# A nanobody against a bacterial thioredoxin-dependent peroxiredoxin

The starting design is a nanobody that meets its target, a bacterial thioredoxin-dependent peroxiredoxin, mainly through its CDR2 and CDR3 loops. All structures and outcomes here are computed, and none has been checked by experiment.

Target: MAISLKEGDKAIDFTLPVSENESVSLKDFKGKNVILYFYPKDNTPGCTTQAKNFRDHMLKFKELNTEIIGVSKDDLKSHGKFSGEHCLPFRIASDYESDVCEQYGVWEQKSFMGRKYMGITRSTFLIDKEGTIRKIWPEVSVKTHIDEVLKEIKKL

Starting design: QVQLVESGGGSVQAGGSLRLSCAASGTDLDDLQMGWFRQAPGKEREGVAALDAEYDIKYYADSVKGRFTVSLDNAKNTVYLQMNSLKPEDTALYYCAAGRSSTLRSSSYPPRYYWGQGTQVTVSA

This is the structural model for those sequences.
């Protein structure tokens, strides 16, 4: 399965839990830019670096009227640990019991050393204040990503 | 340029242990995914153990499950293969390989691996 969404499309709305008592819906962010990013798994090296990079640039995102939502298929217990251990100031939502990753086309069959398994391809969607997708990174390189994201937000 | 340097091979009696190391260098692999392969004389190369750290997945060939353990030290950019309860059948040239998991749409499809030169493991009866 591959990403079929294009720049100019309306982002797919969803409701996902962020804690036992709180959920997040994409439509609640109308009027703000949204960085919706999908990552493979909590507390792995690349995912930790990516989350910390977003955290360490939160003031710049706030200045650009931009909210960040991370999504993985980890459960809420895992997210709570991950967020707490790294002091993440943005929401990470659990797709453990849902199919938002599938709807965005980022849940794919992976192959490594002849083994096949399902996984999230690290992807980011820049969504504007009207809910329109303005940029897609379908296969993110963590090292350069923050600079690329900030550059694209400034063009809005 | 990516380089993989294996070490830790040698000779050991059956029932013994060895720890192989594979130090990776090069500036192009931020998400290093590494595995161990082995090849005995006259046989095809076979996958022994692998670690996909991005998904927290470890894989072992049936012939080594429960005896071998793969691990990664991110700070040293080094993957290890701990080999316990060694058998004469484990005698082979052991290679470290690095690469990325891939999909049909990935820029890394079909996957390409970087290979070390290998380290010899010899297990005597």
């Amino acid at each position: 399965m591959a990403i079929s969404l294009k720049e100019g499309d309306k982002a797919i709305d969803f409701t996902l839990p962020v804690s036992e008592n709180e959920s997040v819906s994409l439509k609640d962010f109308k009027g703000k830019n949204v960085i919706l990013y999908f990552y493979p798994k909590d507390n792995t090296p690349g995912c930790t670096t990516q989350a910390k990079n977003f955290r360490d640039h939160m003031l710049k995102f706030k200045e650009l009227n931009t909210e960040i939502i991370g999504v993985s298929k980890d459960d809420l217990k895992s997210h709570g640990k991950f967020s707490g251990e790294h002091c993440l100031p943005f929401r990470i939502a659990s797709d453990y019991e849902s199919d938002v990753c599938e709807q965005y086309g980022v849940w794919e069959q992976k192959s490594f050393m002849g083994r096949k398994y399902m996984g999230i391809t690290r992807s980011t969607f820049l969504i504007d204040k009207e809910g329109t997708i303005r940029k897609i990174w379908p296969e993110v390189s963590v090292k350069t990503h923050i600079d690329e994201v900030l550059k694209e937000i400034k063009k809005l | 340029q990516v380089q993989l340097v294996e070490s830790g091979g040698g000779s050991v009696q059956a029932g013994g242990s060895l720890r192989l190391s594979c130090a990776a260098s090069g500036t192009d692999l931020d998400d290093l995914q590494m595995g161990w392969f082995r090849q005995a004389p006259g046989k095809e190369r076979e996958g022994v153990a692998a670690l996909d750290a991005e998904y927290d997945i470890k894989y072992y060939a049936d012939s080594v499950k429960g005896r071998f353990t793969v691990s990664l030290d991110n700070a040293k950019n080094t993957v290890y293969l701990q080999m316990n309860s060694l058998k004469p059948e484990d005698t082979a040239l052991y290679y470290c390989a690095a690469g990325r998991s891939s999909t049909l749409r990935s820029s890394s499809y079909p996957p390409r691996y970087y290979w070390g030169q290998g380290t010899q493991v010899t297990v005597s009866a």

Numbering is sequential along each chain rather than by an antibody scheme. In CDR2, Glu54 forms a salt bridge with target Arg122, while Tyr55 lies among target Pro40, Lys110, Tyr117 and Gly119. In CDR3, Arg105 pairs with target Glu108. Residues from all three CDRs and the framework surround target Phe112 and Met113.

Each trial makes replacements in the binder, starting from the best design so far, called the reference.

## The surface around target Thr44 and Pro45

Trial 1 combines A53P and E54D in CDR2 with G99A in CDR3, and predicted affinity is about level with the reference. Pro53 only grazes the target, as alanine does. The shorter Asp54 keeps the salt bridge to target Arg122 and the backbone hydrogen bond to target Thr44. Ala99 reaches target Phe112, but binder Ser106 loses its hydrogen bond to target Glu139. The starting design remains the reference.

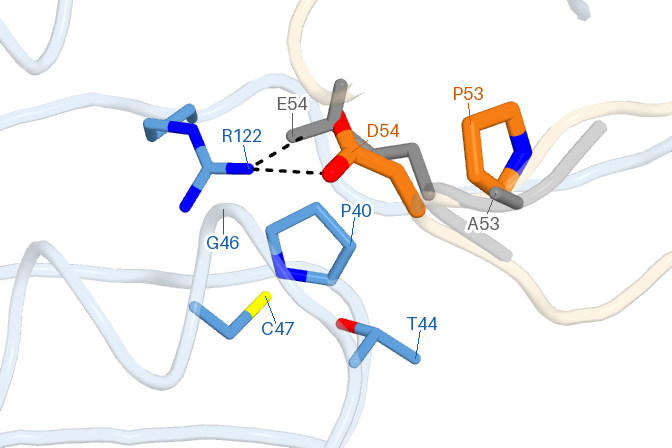
E54D and A53P near target Pro40, Thr44 and Arg122, with old side chains gray, new ones orange and target residues blue. Here and below, any dashes link polar atoms that lie close in one sampled model; the text goes by what most predictions agree on, which may be fewer bonds.

Trial 2 pairs D30I in CDR1 with E54D, and predicted binding is much stronger. Asp30 merely brushes target Lys143, whereas Ile30 rests against target Pro45 and Gly46, a surface suited to a nonpolar side chain. Binder Asp31 also gains a hydrogen bond to the backbone of target Val142. Since Asp54 keeps the same contacts, isoleucine is the likelier cause, though it is not tested alone. This becomes the reference.

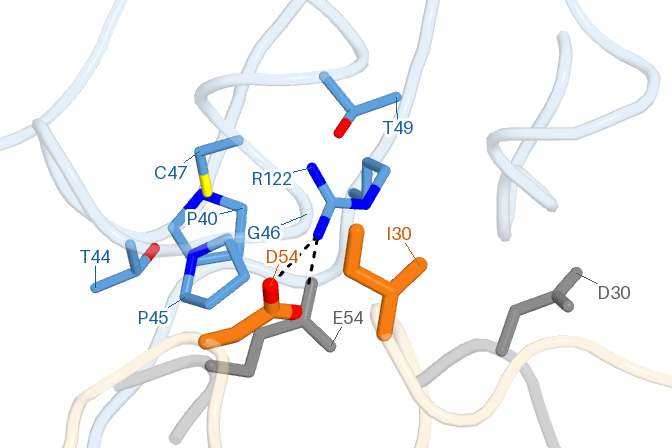
D30I and E54D beside target Pro40, Thr44, Pro45, Gly46 and Arg122.

## Around target Phe112 and Met113

Trial 3 makes Q33F in CDR1 and Y113I in CDR3, presumably leaving the binder on par with the reference. Phe33 touches target Phe112, as glutamine does. Ile113 gives up the tyrosine's packing against target Phe112 and Met113 and its hydrogen bond to the latter's backbone. Either those contacts matter little or the new ring compensates. Neither replacement is kept.

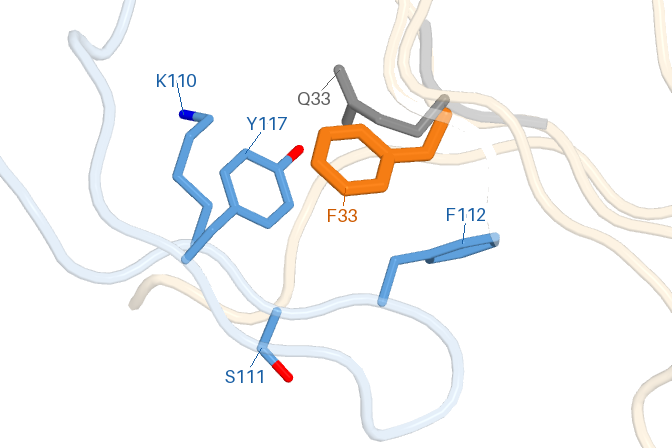
Q33F with target Ser111, Phe112 and Tyr117.

Trial 4 brings I57L in CDR2 with R100K and R112F in CDR3, and this form is predicted to perform better than the reference. Leu57 adds target Phe112 to the existing contact with target Tyr117. Lys100 forms a salt bridge with target Glu139, which arginine only lies against. Binder Phe112 meets target Met113, a good partner for an aromatic ring, where arginine has no lasting contact. The binder also settles differently, so credit cannot be divided. All three replacements enter the reference.

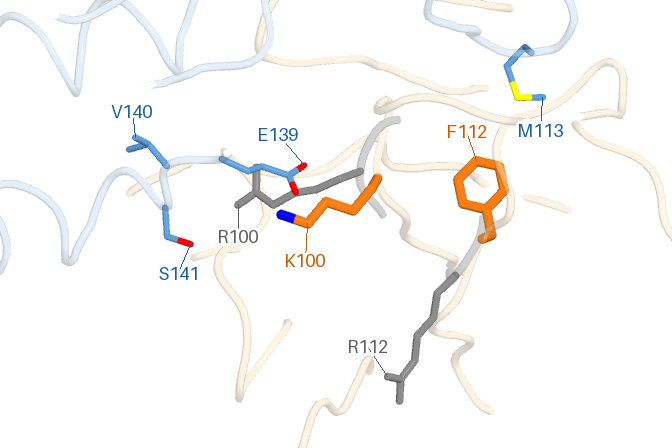
R100K and R112F with target Met113 and Glu139.

Trial 5 introduces S108G and P110G in CDR3, and the binder is expected to grip about as tightly as the reference. The glycines lose Ser108's backbone hydrogen bond to target Gly114 and Pro110's contacts with target Ser111 and Phe112. This stretch apparently contributes little. The reference stands.

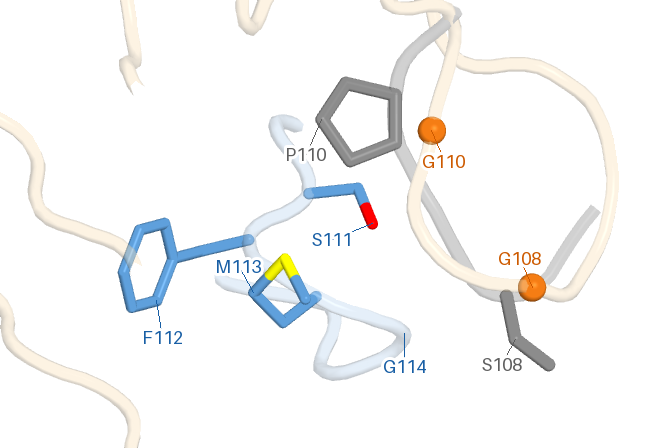
S108G and P110G beside target Ser111 through Gly114.

Trial 6, with A50I in CDR2 and Y109H in CDR3, gives a loss in predicted affinity. Ile50 touches target Phe112 and Met113, as alanine does, while His109 loses the tyrosine's contact with that methionine. Binder Asp54 gains hydrogen bonds, but both it and binder Tyr55 give up interactions with target Pro40. Crowding at position 50 or lost packing at 109 could be responsible. Both replacements are dropped.

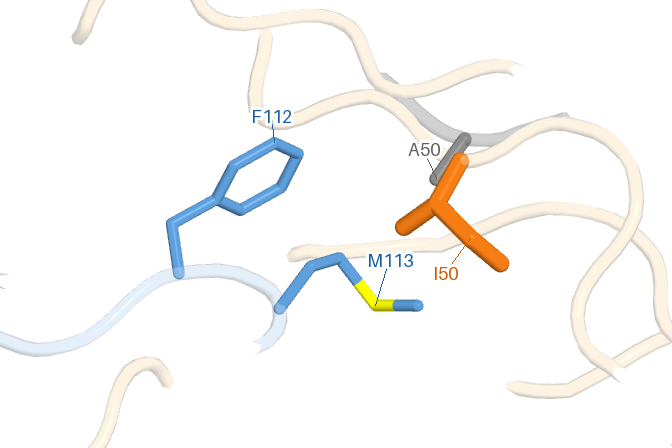
A50I facing target Phe112 and Met113.

Trial 7 makes Q33V in CDR1 and Y59W in CDR2, and modelled binding is much weaker. Valine still touches target Phe112 but cannot reproduce glutamine's hydrogen bond to the backbone of target Ser111. Trp59 keeps the tyrosine's partners, target Phe112 and Met113, though its bulk may disturb the fit: binder Tyr55 loses its hydrogen bond to the backbone of target Pro40. The reference is unchanged.

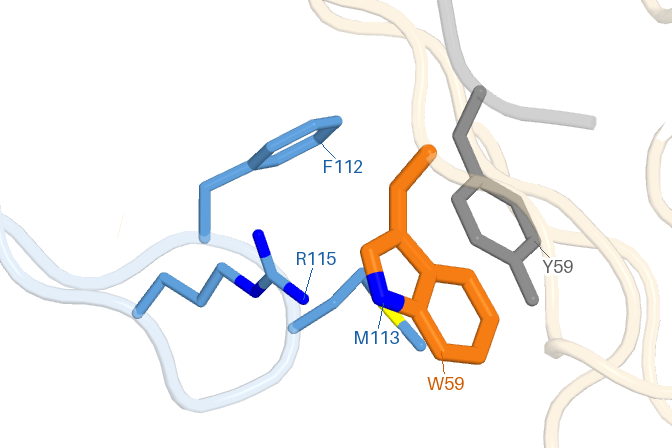
Y59W near target Phe112, Met113 and Arg115.

## CDR2 and CDR3 along target Glu108 to Tyr117

Trial 8 combines A53P in CDR2 with S101P in CDR3, presumably making the binder superior to the reference. Pro53 loses alanine's backbone hydrogen bond to target Thr44 and only skims target Pro45. Pro101 sits against target Lys110, which serine hardly reaches, and binder Gln33 and Asp52 gain hydrogen bonds to target Tyr117. Proline restricts the backbone and may hold a loop in a favorable shape. A53P also appears in the neutral trial 1, which points tentatively to Pro101. Both are carried forward.

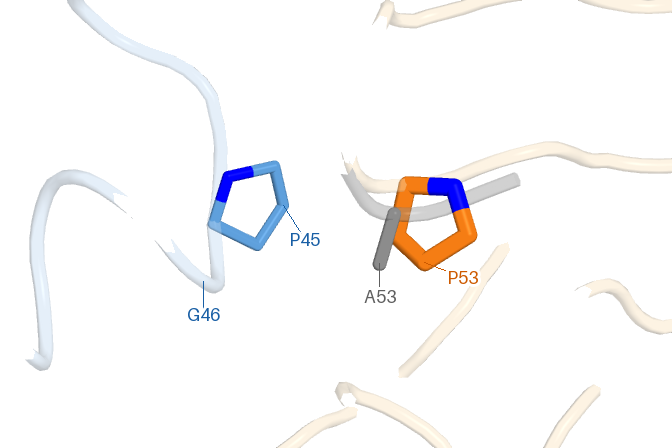
A53P next to target Pro45 and Gly46.

Trial 9 brings L51W and D52S in CDR2 with S102Q in CDR3, and this form performs on a par with the reference in the prediction. Trp51 reaches target Pro45, whereas leucine only grazes target Phe112. Ser52 loses aspartate's hydrogen bond to target Tyr117, and binder Gln33 loses its contacts, so gains and losses may cancel. Gln102 preserves the hydrogen bond to target Ser111, which involves only backbone atoms. None is kept.

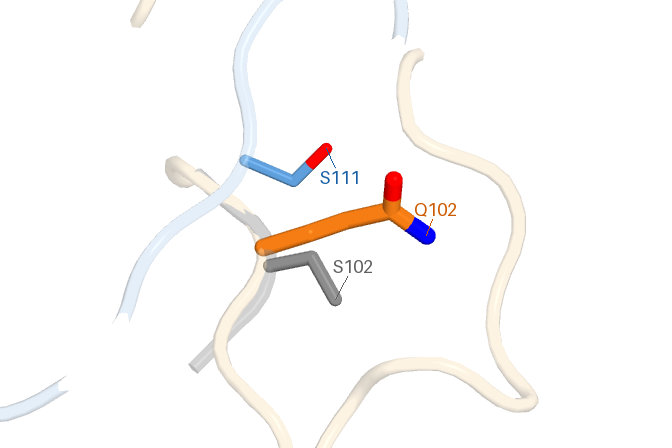
S102Q alongside target Ser111.

Trial 10 makes L57E in CDR2 and R105G in CDR3, and the binder is expected to hold the target more loosely than the reference does. Glu57 trades leucine's packing against target Phe112 and Tyr117 for a salt bridge with target Arg115. Gly105 forfeits the salt bridge to target Glu108. The new charge pair seems not to repay these losses, and the reference stands.

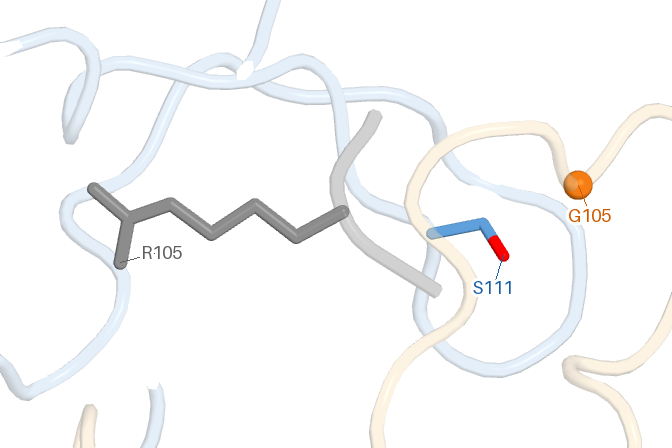
R105G near target Ser111, with the old binder laid onto the new pose.

Trial 11, with P53N and D54E in CDR2 and T103H in CDR3, lowers predicted affinity. Asn53, like proline, makes only glancing contact. Glu54 pairs with target Lys110 instead of Arg122, and His103 loses threonine's close contact with that lysine. Glutamate does reach target Arg122 in the starting design, so its length alone is an unlikely explanation. All three are discarded.

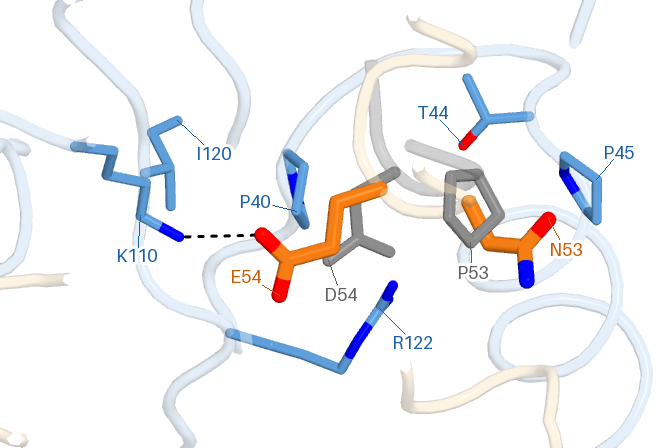
D54E and P53N among target Thr44, Pro45, Lys110 and Arg122.

Trial 12 introduces D52P in CDR2 and R105D in CDR3, and computed binding is far weaker. Pro52 still touches target Phe112 but cannot hydrogen-bond to target Tyr117, and binder Asp54 loses its backbone hydrogen bond to target Thr44. Asp105 leaves the interface, plausibly repelled by arginine's former partner, target Glu108. Loop distortion and charge reversal may both contribute. Neither replacement is kept.

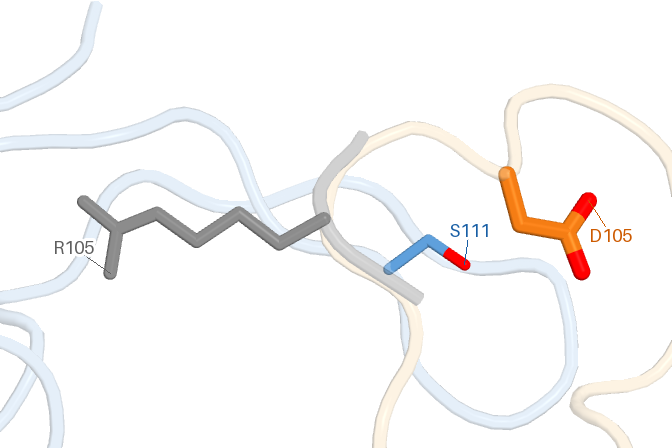
R105D near target Ser111, with the old binder superposed on the new pose.

Trial 13 pairs Y59V in CDR2 with S102N in CDR3, presumably leaving the binder far inferior to the reference. Val59 retains target Phe112 but no longer reaches target Met113, and binder Tyr55 again loses its hydrogen bond to target Pro40. Asn102 keeps the backbone bond to target Ser111, so suspicion falls on position 59. Together with trial 7, this suggests that tyrosine fits better than a larger or smaller side chain. The reference holds.

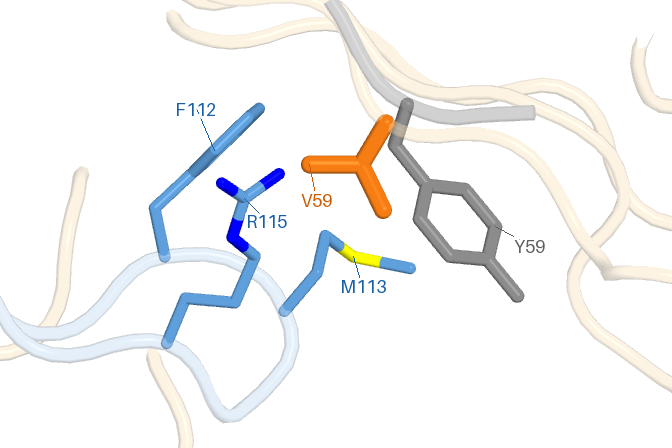
Y59V with target Phe112, Met113 and Arg115.

## The target surfaces at Pro40 and Ser141

Trial 14 makes D54L and Y55W in CDR2 with P101V in CDR3, and this form is predicted to perform much worse than the reference. Leu54 loses the salt bridge to target Arg122 and the backbone bond to target Thr44. Trp55 fills roughly the same site but lacks tyrosine's hydrogen bonds to the backbone of target Pro40 and Ile120. Val101 falls back from target Lys110. Nonpolar bulk seems a poor substitute for these polar contacts, and none of the three is kept.

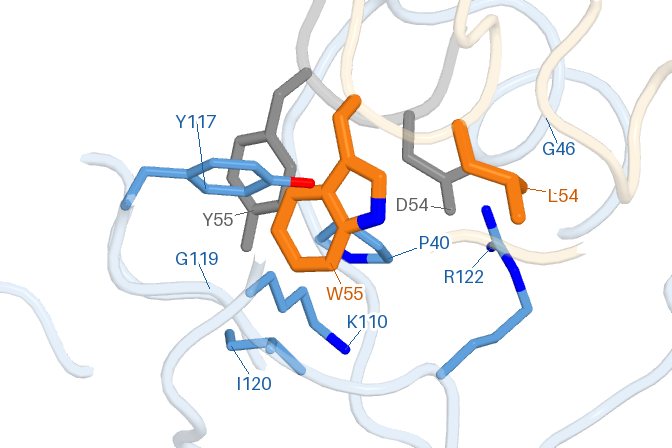
Y55W and D54L among target Pro40, Tyr117, Ile120 and Arg122.

Trial 15 combines D31N in CDR1 with L51N in CDR2, and the expected grip is looser than the reference's. Asn31 keeps aspartate's contacts with target Ser141 and Val142 and adds a hydrogen bond to the serine. Asn51, like leucine, scarcely meets target Phe112. Binder Asp52 loses its bond to target Tyr117, but that also happens in trials 4 and 9, so the contacts do not explain the result. Both replacements are dropped.

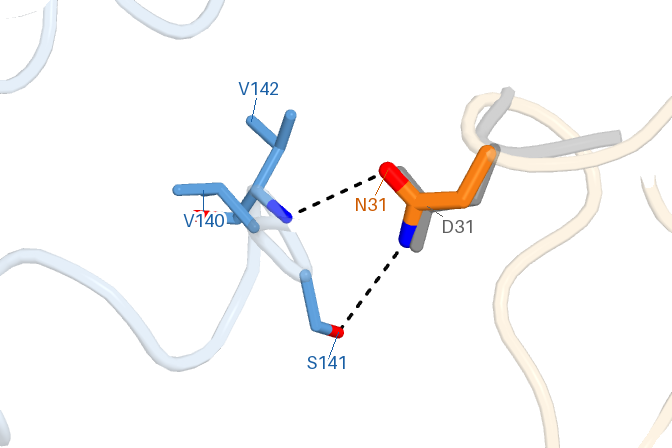
D31N beside target Val140, Ser141 and Val142.

## What the target wants

The best design overall comes from trial 8. It carries D30I, A53P, E54D, I57L, R100K, S101P and R112F, and is predicted to bind far better than the start.

Final design: QVQLVESGGGSVQAGGSLRLSCAASGTDLIDLQMGWFRQAPGKEREGVAALDPDYDLKYYADSVKGRFTVSLDNAKNTVYLQMNSLKPEDTALYYCAAGKPSTLRSSSYPPFYYWGQGTQVTVSA

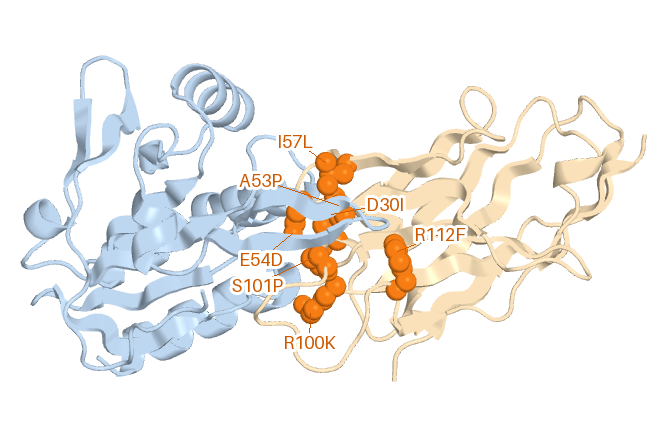
The final complex, with the target pale blue, the binder pale orange and side chains that differ from the start as orange spheres.

Because replacements come in groups, preferences at single positions are inferences. The predictions favor a nonpolar side chain at binder position 30 against target Pro45 and Gly46. Over target Phe112, Met113 and Tyr117, they favor a close-fitting cover from binder Ala50, Leu57, Tyr59 and Phe112.

They also favor matched charges, with an acid at binder position 54 for target Arg122, lysine at 100 for target Glu139 and arginine at 105 for target Glu108. Binder Tyr55 supplies hydrogen bonds to the target backbone, and Pro101 suits the approach to target Lys110. Binder positions 108, 110 and 113 appear more forgiving.

The predictions disfavor resizing binder Tyr59, enlarging Ala50, putting a charge at 57, removing or reversing the charge at 105, and making 54 and 55 more nonpolar. A new salt bridge or hydrogen bond seems to help only when the surrounding fit survives.